How does a small antibody domain hold a surface that is greasy in one place, charged in the next, and edged by a strand with backbone groups still free to pair? That is the problem posed by this site on the Holliday junction resolvase from Rudiviridae, an enzyme that cuts four-way DNA junctions. The binder is a nanobody, a single domain that reaches its target mainly through three loops, CDR1 to CDR3. Every structure here is a computed model, and whether an edit helps, hurts or leaves binding alone is likewise a computed judgment, not a measurement.

Target, Holliday junction resolvase: MKNFRASGKYYEYKALDFLKQNGFFALRIPVSGTGKQPLPDIIAVRENTIYPIEVKSTSKNRIVIDDFQINKLFEFCKILSFCNCKPAILVFFKKYKNVILQEVYRNERTEIYFKK
Starting nanobody: QVQLVESGGGLVQAGGSLRLSCAASGFTVSTNLMAWYRQAPGKEREWVAAIEGRSGSTRYADSVKGRFTISRDNAKNTVYLQMNSLKPEDTAVYYCNVFADNRGRVGEQYWGQGTQVTVSA

The predicted pose of the binder on its target:
Amino acid sequence: MKNFRASGKYYEYKALDFLKQNGFFALRIPVSGTGKQPLPDIIAVRENTIYPIEVKSTSKNRIVIDDFQINKLFEFCKILSFCNCKPAILVFFKKYKNVILQEVYRNERTEIYFKK
Amino acid sequence: QVQLVESGGGLVQAGGSLRLSCAASGFTVSTNLMAWYRQAPGKEREWVAAIEGRSGSTRYADSVKGRFTISRDNAKNTVYLQMNSLKPEDTAVYYCNVFADNRGRVGEQYWGQGTQVTVSA
Repeated sequence: MKNFRASGKYYEYKALDFLKQNGFFALRIPVSGTGKQPLPDIIAVRENTIYPIEVKSTSKNRIVIDDFQINKLFEFCKILSFCNCKPAILVFFKKYKNVILQEVYRNERTEIYFKK
Repeated sequence: QVQLVESGGGLVQAGGSLRLSCAASGFTVSTNLMAWYRQAPGKEREWVAAIEGRSGSTRYADSVKGRFTISRDNAKNTVYLQMNSLKPEDTAVYYCNVFADNRGRVGEQYWGQGTQVTVSA
């Protein structure tokens, strides 16, 4: 069985560069999607806030992130209970050449959309 | 509404200079991270320079360090890119950009229409 999400790692590196260019200190967490541990794709910091970030890309104007992936970010923040930790999703909307970084306030299935 | 309007592009000989302007409306440049990107034919859009809103600190891509200077005029809500010692490989459409943080809830990129810079040998 082949994994057809070949572009995922590419967009994680693009996200890292994007975040650094926009004033974040950021690190990519290798193998975040292969273990039991609640590891985000990226951990980023700006202005006393830690953002565990899941990276997505789509050719559509919307994307759904399932509750498993969202829960992963909230579980990660439990480790940092003494910190200001804010789960977030970074989405590359490829067709529109645009990027949204969306903070997630609820541990549930989340839809993110781009309106022009 | 957020709007970014670039100007100042054109045709210039190698070794020459141009100054690009980005007039912003719908937000304040002095409190947002402003950036310049460029896109050469057949290539992906690449980051060039940025100026931090609060600190005014500047950052540059390695390919332009020492030749380009980003600056701003807060009274005119405008960002500039002074490009010196231009090379043919600097030929591209230059785009102004802001990644606006709307009260900490959503960050979203906004782009200008771009201005063409062509550097002839």

Residues are numbered sequentially along each chain. On the target, Phe18 and Asn22 lie on a helix beside the strand running from Lys97 to Glu103, with Arg46 and Glu47 nearby. In the starting model, the binder's CDR3 lies along that strand. Its Phe99 packs on target Phe18, Asn22 and Leu101, while its Gly107 and Gln109 pair backbone to backbone with target Leu101 and Val99. Binder Arg54, in CDR2, forms a salt bridge with target Glu47. Each round below changes the best design so far.

## Round 1: L33V/Q109M

Does L33V/Q109M improve complementarity at the interface with the target? In CDR1, binder Leu33 packs on target Asn22. In CDR3, binder Gln109 packs on target Phe18 and Val99, pairs with Val99 through its backbone, and also hydrogen-bonds to Val99's backbone through its side chain.

Yes, binding is predicted to improve, and both edits are carried forward. Val33 still packs on Asn22. Met109 keeps the packing and the backbone pairing but gives up the side-chain hydrogen bond, while binder Phe99 now also packs on Val99. Methionine's nonpolar side chain probably suits Phe18 and Val99, though the two edits can't be separated here.

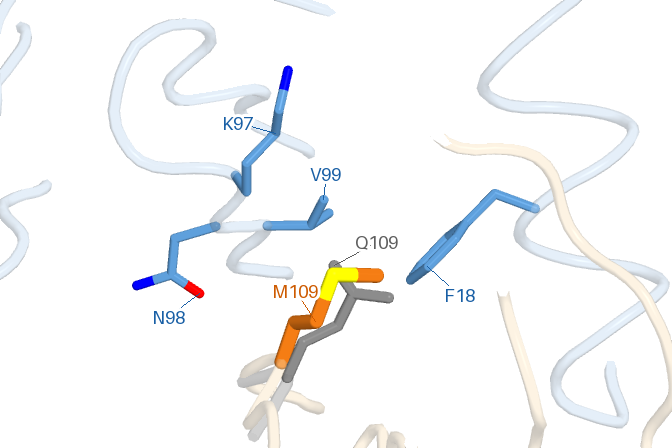
Q109M in close-up, with the old side chain in gray, the new one in orange and target residues Phe18, Lys97, Asn98 and Val99 in blue. Here and below, any dashes link polar atoms that lie close in one sampled model; the text goes by what most predictions agree on, which may be fewer bonds.

## Round 2: F99Y/R105K

Does the binder bind the target better with F99Y/R105K? Both residues are in CDR3. Phe99 packs on target Phe18, Asn22, Val99 and Leu101. Arg105 packs on target Ile100 and Gln102, and its side chain hydrogen-bonds to Gln102 and to the backbone of Tyr113.

No, it is predicted to bind far worse, and the model no longer settles on a reliable placement, so there are no new contacts to read. One inference is that tyrosine's added hydroxyl sits poorly among nonpolar neighbors, but this pair alone can't show which edit does the harm.

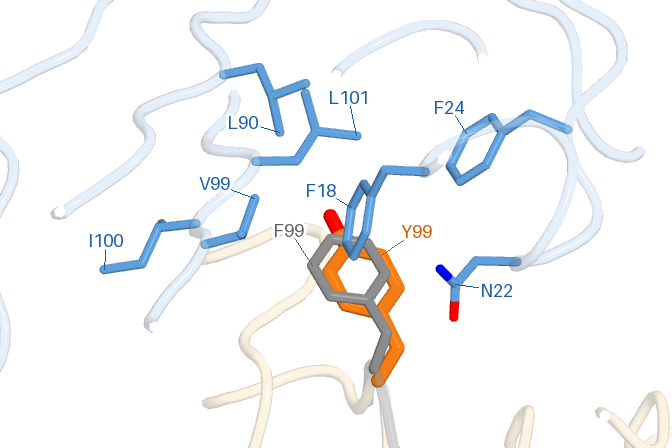
F99Y in close-up, with target residues including Phe18, Asn22, Val99 and Leu101.

## Round 3: R54K/R105E

Does R54K/R105E improve binding to the target? In the best design so far, Arg54 in CDR2 only grazes target Glu47. Arg105 in CDR3 still packs on target Ile100 and Gln102, with its hydrogen bonds to Gln102 and the backbone of Tyr113.

No, it is expected to make binding much worse, again without a trustworthy pose. R54K keeps the positive charge, whereas R105E reverses one, so the second edit is the more drastic chemically. That makes it the likelier cause, not a proven one.

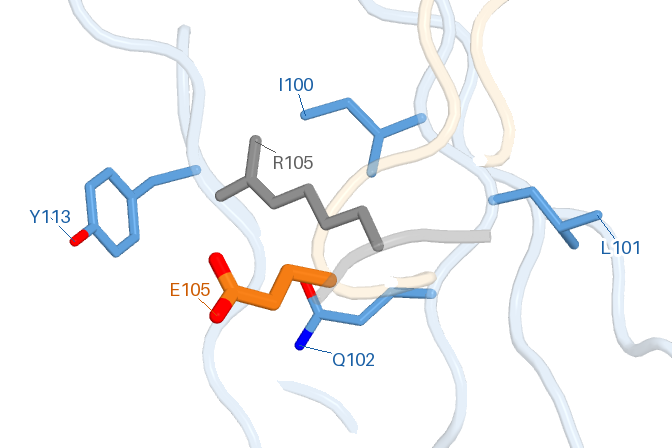
R105E laid onto the earlier design's pose, with target residues Ile100, Leu101, Gln102 and Tyr113.

## Round 4: R105K

If R105K were adopted alone, would it be worth keeping for binding purposes? The residue replaced is the same Arg105, with its packing on target Ile100 and Gln102 and its side-chain hydrogen bonds to Gln102 and the backbone of Tyr113.

Not especially; predicted binding barely changes, and Arg105 stays. Lys105 still packs on Ile100 and Gln102 but makes neither hydrogen bond. Keeping a long, positively charged side chain seems to be enough here. The result also shifts suspicion for Round 2 toward F99Y.

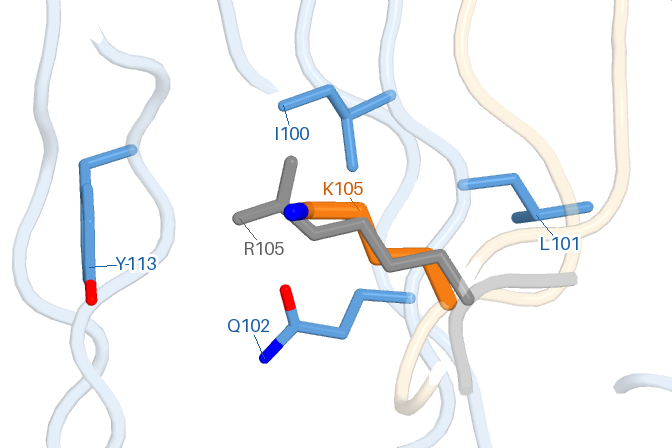
R105K in close-up, with target residues Ile100, Leu101, Gln102 and Tyr113.

## Round 5: R54Y/F99V/M109Y

Is the interaction with the target likely to be reinforced by R54Y/F99V/M109Y? Arg54 touches target Glu47 only lightly. Phe99 packs on target Phe18, Asn22, Val99 and Leu101. Met109 packs on Phe18 and Val99 and pairs with Val99 through its backbone.

No, the interaction is likely undermined, and by a large margin in the prediction. The model finds no dependable way to dock this variant. Valine is much smaller than phenylalanine and would fill less of the space between helix and strand, which may contribute, but three edits at once leave the blame shared.

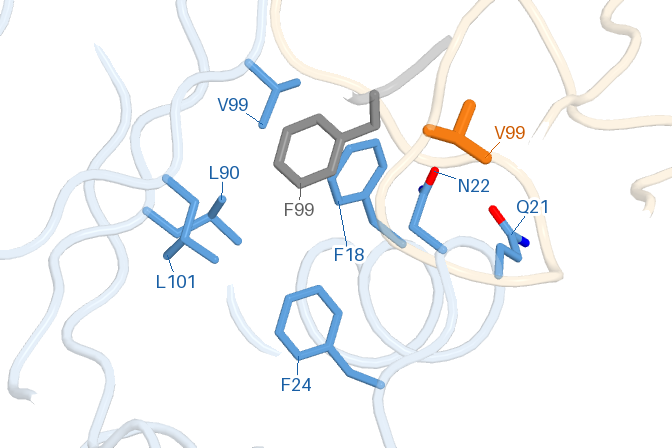
F99V laid onto the earlier design's pose, with target residues including Phe18, Asn22, Val99 and Leu101.

## Round 6: F99L

Would F99L be a step backward for this binder? Only Phe99 changes, the CDR3 residue packed on target Phe18, Asn22, Val99 and Leu101. Leucine is also nonpolar, but it has no ring.

Yes, predicted binding worsens greatly, and no reliable pose remains. Because this edit stands alone, the loss belongs to it. Greasiness by itself does not appear to satisfy this spot; the likely missing feature is the aromatic ring.

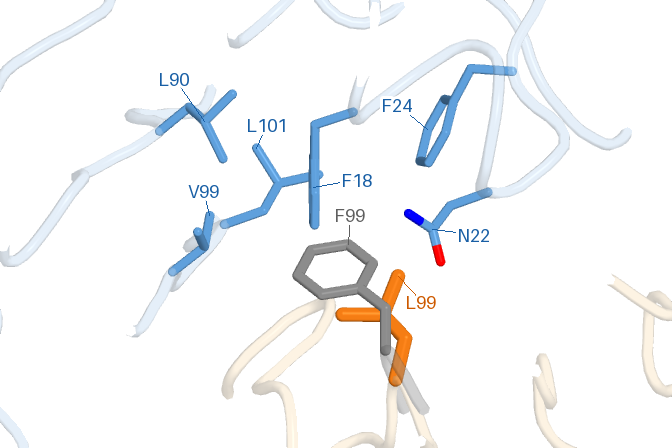
F99L in close-up, with target residues including Phe18, Asn22, Val99 and Leu101.

## Round 7: G107M/M109Q

Does G107M/M109Q improve the fit between binder and target? Gly107 in CDR3 has no side chain to offer and touches the target through backbone pairing with Leu101. Met109 packs on target Phe18 and Val99 and pairs with Val99's backbone. The second edit restores the starting residue.

Yes, binding is predicted to improve, and both edits are kept. Met107 retains the pairing with Leu101 and now packs on target Arg46 and Leu101. Gln109 still packs on Phe18 and Val99; its backbone hydrogen-bonds to Asn98 and its side chain to the backbone of Val99. Binder Arg105 shifts as well, pairing with the backbone of target Glu103 and packing on Glu103 and Tyr105, while giving up Ile100 and its bond to Gln102. Phe99 no longer packs on Val99. The new nonpolar surface at 107 is a plausible source of the gain, but the edits arrive together.

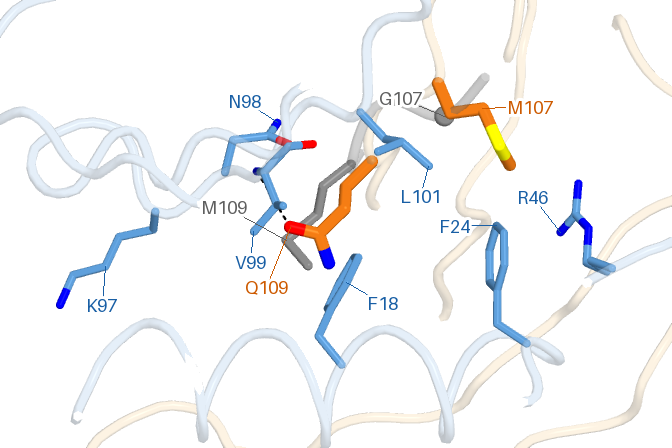
G107M and M109Q in close-up, with target residues including Phe18, Arg46, Asn98, Val99 and Leu101.

## Round 8: F99I/M107W

Does the binder hold the target better with F99I/M107W? Phe99 packs on target Phe18, Asn22 and Leu101. Met107 packs on target Arg46 and Leu101 and keeps its backbone pairing with Leu101.

No, much worse by prediction, with the pose lost. Isoleucine, like leucine, lacks a ring, so the change at 99 is a reasonable suspect. Whether tryptophan is too bulky at 107 remains open.

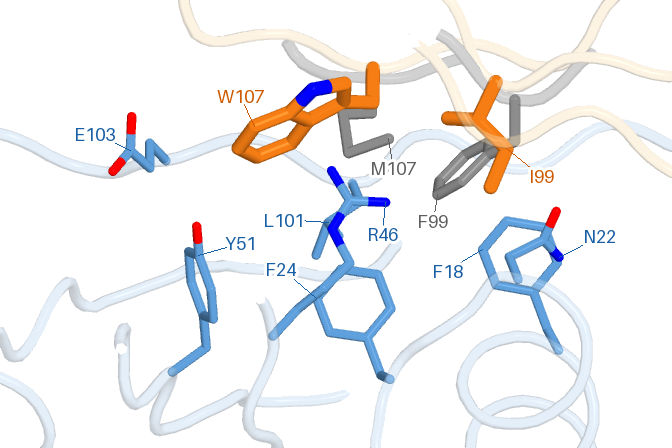
F99I and M107W in close-up, with target residues including Phe18, Asn22, Arg46 and Leu101.

## Round 9: E108Q

Does E108Q improve binding to the target? Glu108, near the end of CDR3, makes only light contact with target Asn98, Val99, Ile100 and Phe114. The edit swaps a negative charge for a neutral amide of similar size.

Yes, by prediction, and the edit is carried forward. Gln108 packs on Ile100 and Phe114, and its side chain hydrogen-bonds to the backbone of target Lys115. Binder Val106 gains packing on Ile100, though Met107 loses its packing on Arg46 and Leu101. A neutral side chain probably rests more easily against nonpolar Ile100 and Phe114 than a charged one.

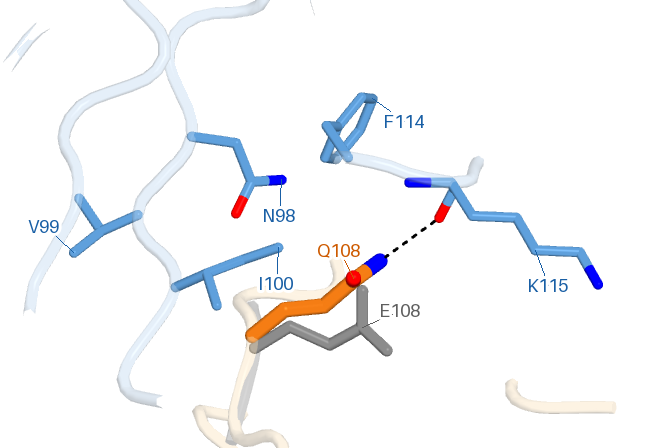
E108Q in close-up, with target residues Asn98, Val99, Ile100, Phe114 and Lys115.

## Round 10: E52D/A100K/R105G

If E52D/A100K/R105G were adopted, would it be worth keeping for binding purposes? Glu52 in CDR2 lightly brushes target Gly23. Ala100 in CDR3 has no lasting contact with the target. Arg105 pairs with the backbone of target Glu103, packs on Glu103 and Tyr105, and hydrogen-bonds to Tyr105.

Yes, binding is predicted to improve with it, and all three edits stay. Yet Asp52 and Lys100 make no steady contact, and Gly105 keeps only its backbone pairing. Elsewhere, binder Arg59 now packs on target Lys20 and Met107 packs on Leu101 again. Against that, Arg103 loses a hydrogen bond to Tyr113's backbone, Gln108 loses its bond to Lys115's backbone, and Val106 leaves Ile100. These contacts don't explain the gain.

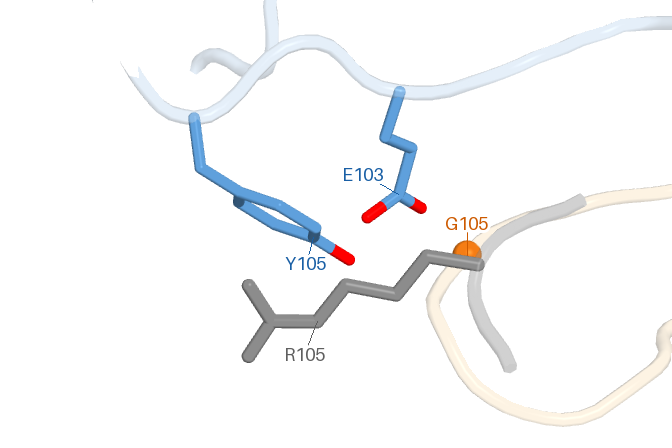
R105G in close-up, with target residues Glu103 and Tyr105.

## Round 11: A50P/G104Y

Is the interaction with the target likely to be reinforced by A50P/G104Y? Ala50, beside CDR2, lightly touches target Gln21. Gly104 in CDR3 does the same with target Tyr105.

No, likely undermined: binding is predicted to be worse, though not drastically so. Pro50 does pack on Gln21, while Tyr104 makes no more than light contact with Tyr105. Binder Arg59 loses its side-chain hydrogen bond to the backbone of Lys20, which may account for part of the decline.

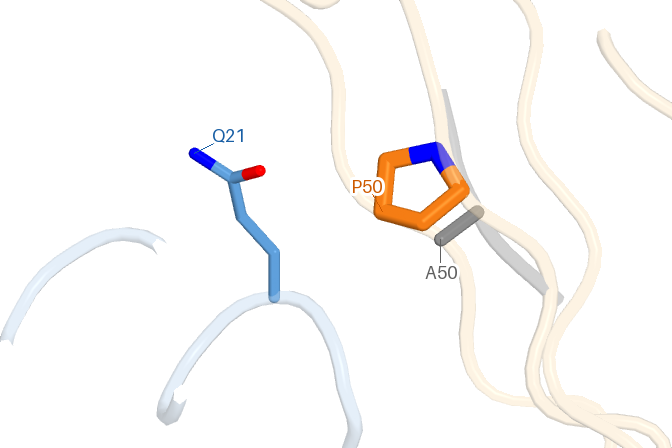
A50P in close-up, with target residue Gln21.

## Round 12: V33I/F99L/V106T

Would V33I/F99L/V106T be a step backward for this binder? Val33 packs on target Asn22, Phe99 on Phe18 and Asn22, and Val106 on Gln102.

Yes, predicted binding falls sharply. Ile33 and Leu99 pack on the same target residues as before, and Thr106 hydrogen-bonds to Gln102. The backbones of binder Gly104 and Gly105 also gain hydrogen bonds, to Gln102 and Tyr105. But Gln109 loses its side-chain bond to Val99's backbone, and Trp111 loses its bond to Lys97's backbone. Since F99L fails alone in Round 6, it is probably a major contributor here; the other two edits remain untested separately.

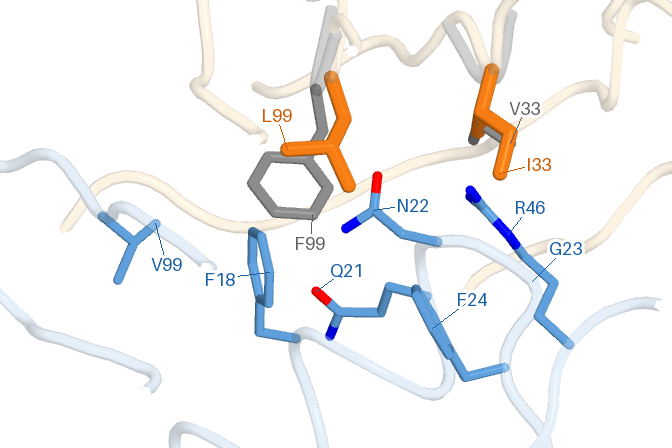
V33I and F99L in close-up, with target residues including Phe18, Gln21, Asn22 and Val99.

## Round 13: F99Q

Does F99Q improve complementarity with the target? Phe99 packs on target Phe18 and Asn22. Glutamine is flexible and polar, which might appeal to Asn22 but not to Phe18.

No, binding is predicted to worsen greatly, and the pose becomes unreliable. This single edit removes both the ring and the nonpolar character, a likely reason for the loss.

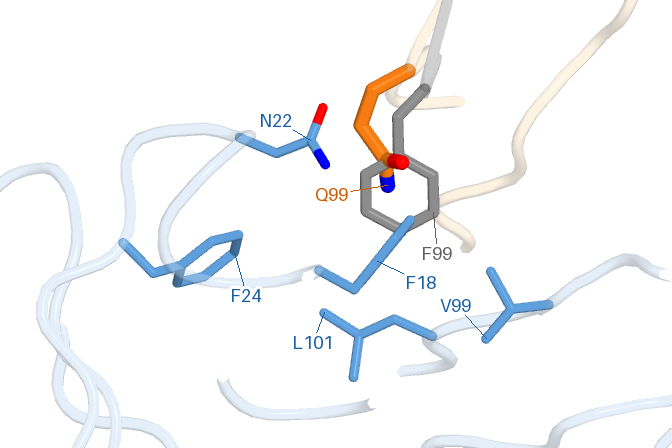
F99Q in close-up, with target residues including Phe18, Asn22, Val99 and Leu101.

## Round 14: G105H/Q108T

Does the binder bind the target better with G105H/Q108T? Gly105 pairs with the backbone of target Glu103. Gln108 now has only light contacts, with Asn98, Val99, Ile100, Phe114 and Lys115.

No, far worse in the prediction, even though new contacts form. His105 keeps the pairing and packs on Glu103; Thr108 hydrogen-bonds to Asn98 and to Val99's backbone; binder Arg54 packs on Glu47. Meanwhile, Gln109 loses both its packing on Val99 and its side-chain bond to that residue's backbone, and Trp111 loses its bond to Lys97's backbone. Those losses plausibly outweigh the gains, but neither edit is isolated.

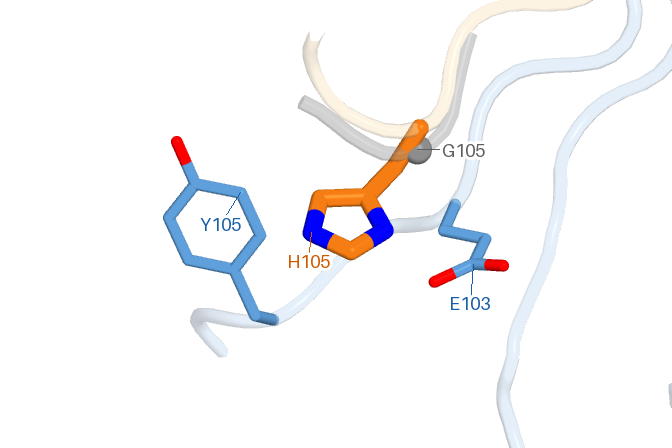
G105H in close-up, with target residues Glu103 and Tyr105.

## Round 15: R54Q

Does R54Q improve binding to the target? In the best design so far, Arg54 forms a salt bridge with target Glu47. Glutamine is polar but cannot supply the positive charge.

No, it's predicted to be roughly neutral, so Arg54 stays. Gln54 only grazes Glu47, and binder Arg59 no longer packs on Lys20. The salt bridge seems to add little, perhaps because water can also satisfy these charges.

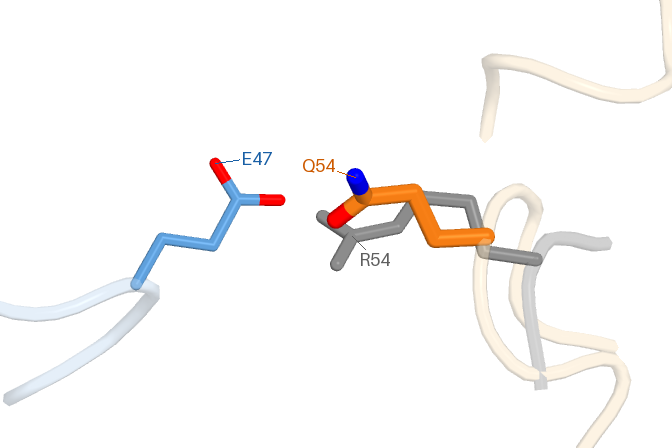
R54Q in close-up, with target residue Glu47.

## Round 16: V33R/F99I

If V33R/F99I were adopted, would it be worth keeping for binding purposes? Val33 packs on target Asn22, and Phe99 on Phe18 and Asn22.

No, binding is predicted to decline steeply with it. Arg33 only skims Gln21 and Asn22. Ile99 still packs on Phe18 and Asn22, and Met107 joins it there, but Arg59 leaves Lys20 and Gln109 loses its side-chain bond to Val99's backbone. Losing the ring at 99 is again a likely factor, and a long charged side chain at 33 may add to the harm.

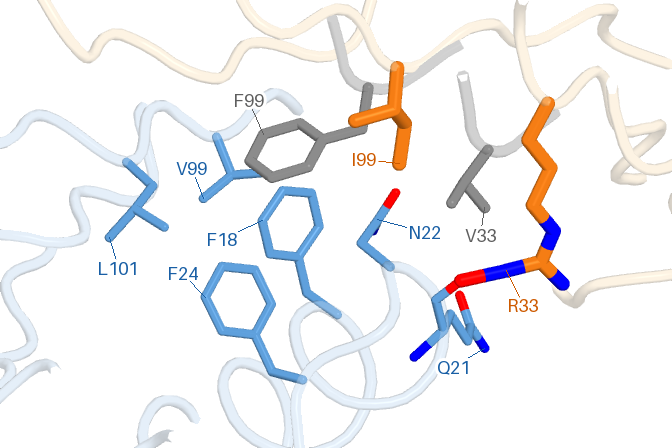
V33R and F99I in close-up, with target residues including Phe18, Gln21, Asn22 and Leu101.

## Round 17: Q109Y

Is the interaction with the target likely to be reinforced by Q109Y? Gln109 packs on target Phe18 and Val99, while its backbone hydrogen-bonds to Asn98 and its side chain to Val99's backbone.

No, likely undermined, and severely. Tyr109 keeps the packing and the bond to Asn98 but loses the one to Val99. Arg59 swaps Lys20 packing for packing and a backbone-directed hydrogen bond at Gln21, Val106 packs on Ile100, and Trp111 loses its bond to Lys97's backbone. Met109 also lacked the side-chain bond in an improved design, so tyrosine's bulk is the likelier problem.

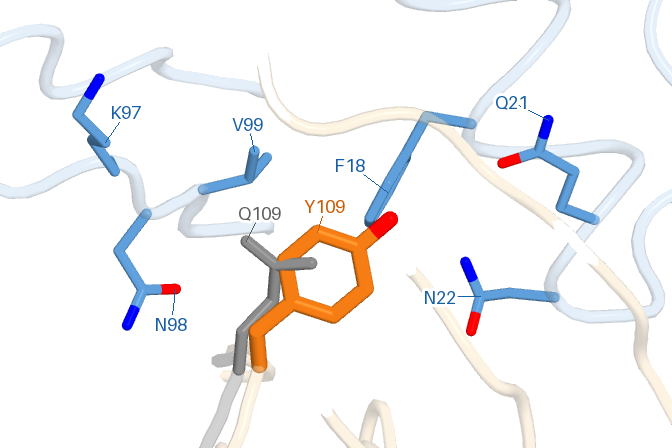
Q109Y in close-up, with target residues including Phe18, Asn98 and Val99.

## Round 18: R54V/D101A

Would R54V/D101A be a step backward for this binder? Arg54 forms its salt bridge with target Glu47, and Asp101 in CDR3 lightly touches target Arg46.

No, more like standing still, by prediction; the best design so far is unchanged. Neither Val54 nor Ala101 makes steady contact. Gly104's backbone gains a hydrogen bond to Gln102, while Arg59 loses packing on Lys20 and Val106 on Gln102. As in Round 15, charge at this edge seems to matter little.

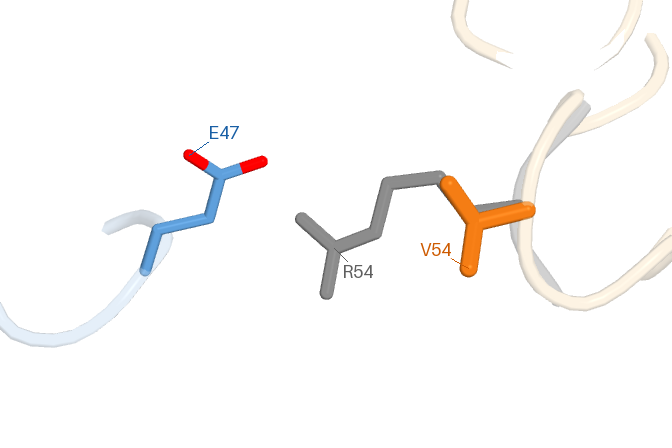
R54V in close-up, with target residue Glu47.

## Round 19: Q108R

Does Q108R improve complementarity at the interface with the target? Gln108 lightly touches target Asn98, Val99, Ile100, Phe114 and Lys115.

No, binding is predicted to be unchanged, and Gln108 stays. Arg108 packs on Ile100 and Phe114 and hydrogen-bonds to Lys115's backbone. Placing a positive charge near the positively charged Lys115 may offset those added contacts.

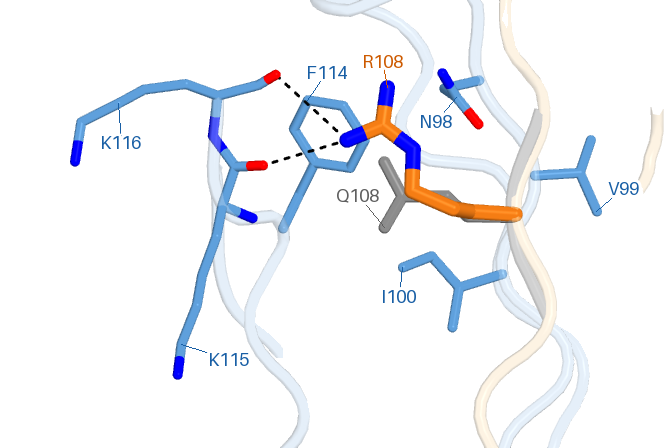
Q108R in close-up, with target residues including Ile100, Phe114 and Lys115.

## What this target asks for

The best design overall is the one reached in Round 10. It carries L33V, E52D, A100K, R105G, G107M and E108Q, with Gln109 as at the start, and is predicted to bind far better than the starting nanobody.

Final nanobody: QVQLVESGGGLVQAGGSLRLSCAASGFTVSTNVMAWYRQAPGKEREWVAAIDGRSGSTRYADSVKGRFTISRDNAKNTVYLQMNSLKPEDTAVYYCNVFKDNRGGVMQQYWGQGTQVTVSA

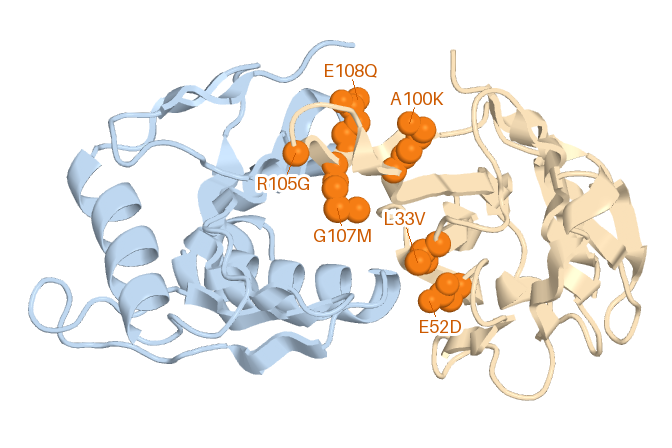
The whole final complex, with the target in pale blue, the binder in pale orange and the side chains that differ from the start as orange spheres.

The predictions favor phenylalanine at binder position 99, against target Phe18 and Asn22. Leucine and glutamine each fail there alone, and tyrosine, valine and isoleucine fail in combinations. The pattern points to a ring without an added polar group.

Along the target strand, they favor a CDR3 that keeps its backbone pairing with Leu101 and Glu103. Position 109 accepts glutamine or methionine, both slender, but not tyrosine. Methionine at 107 and valine at 33 arrive within improved combinations, so their own shares are uncertain. At 108, neutral glutamine is favored over glutamate; arginine is about as good, and threonine appears only in a failed pair.

Position 105 tolerates lysine in an earlier design and glycine in the best one, while glutamate and histidine appear only in failed pairs. Position 54, facing Glu47, is forgiving: glutamine costs little, and so does valine alongside D101A.

What the predictions advise against is replacing Phe99 or putting a bulky ring at 109. They also give reason for caution with A50P and G104Y together, and with counting new contacts as proof of gain: several variants add them and are still predicted to bind far worse.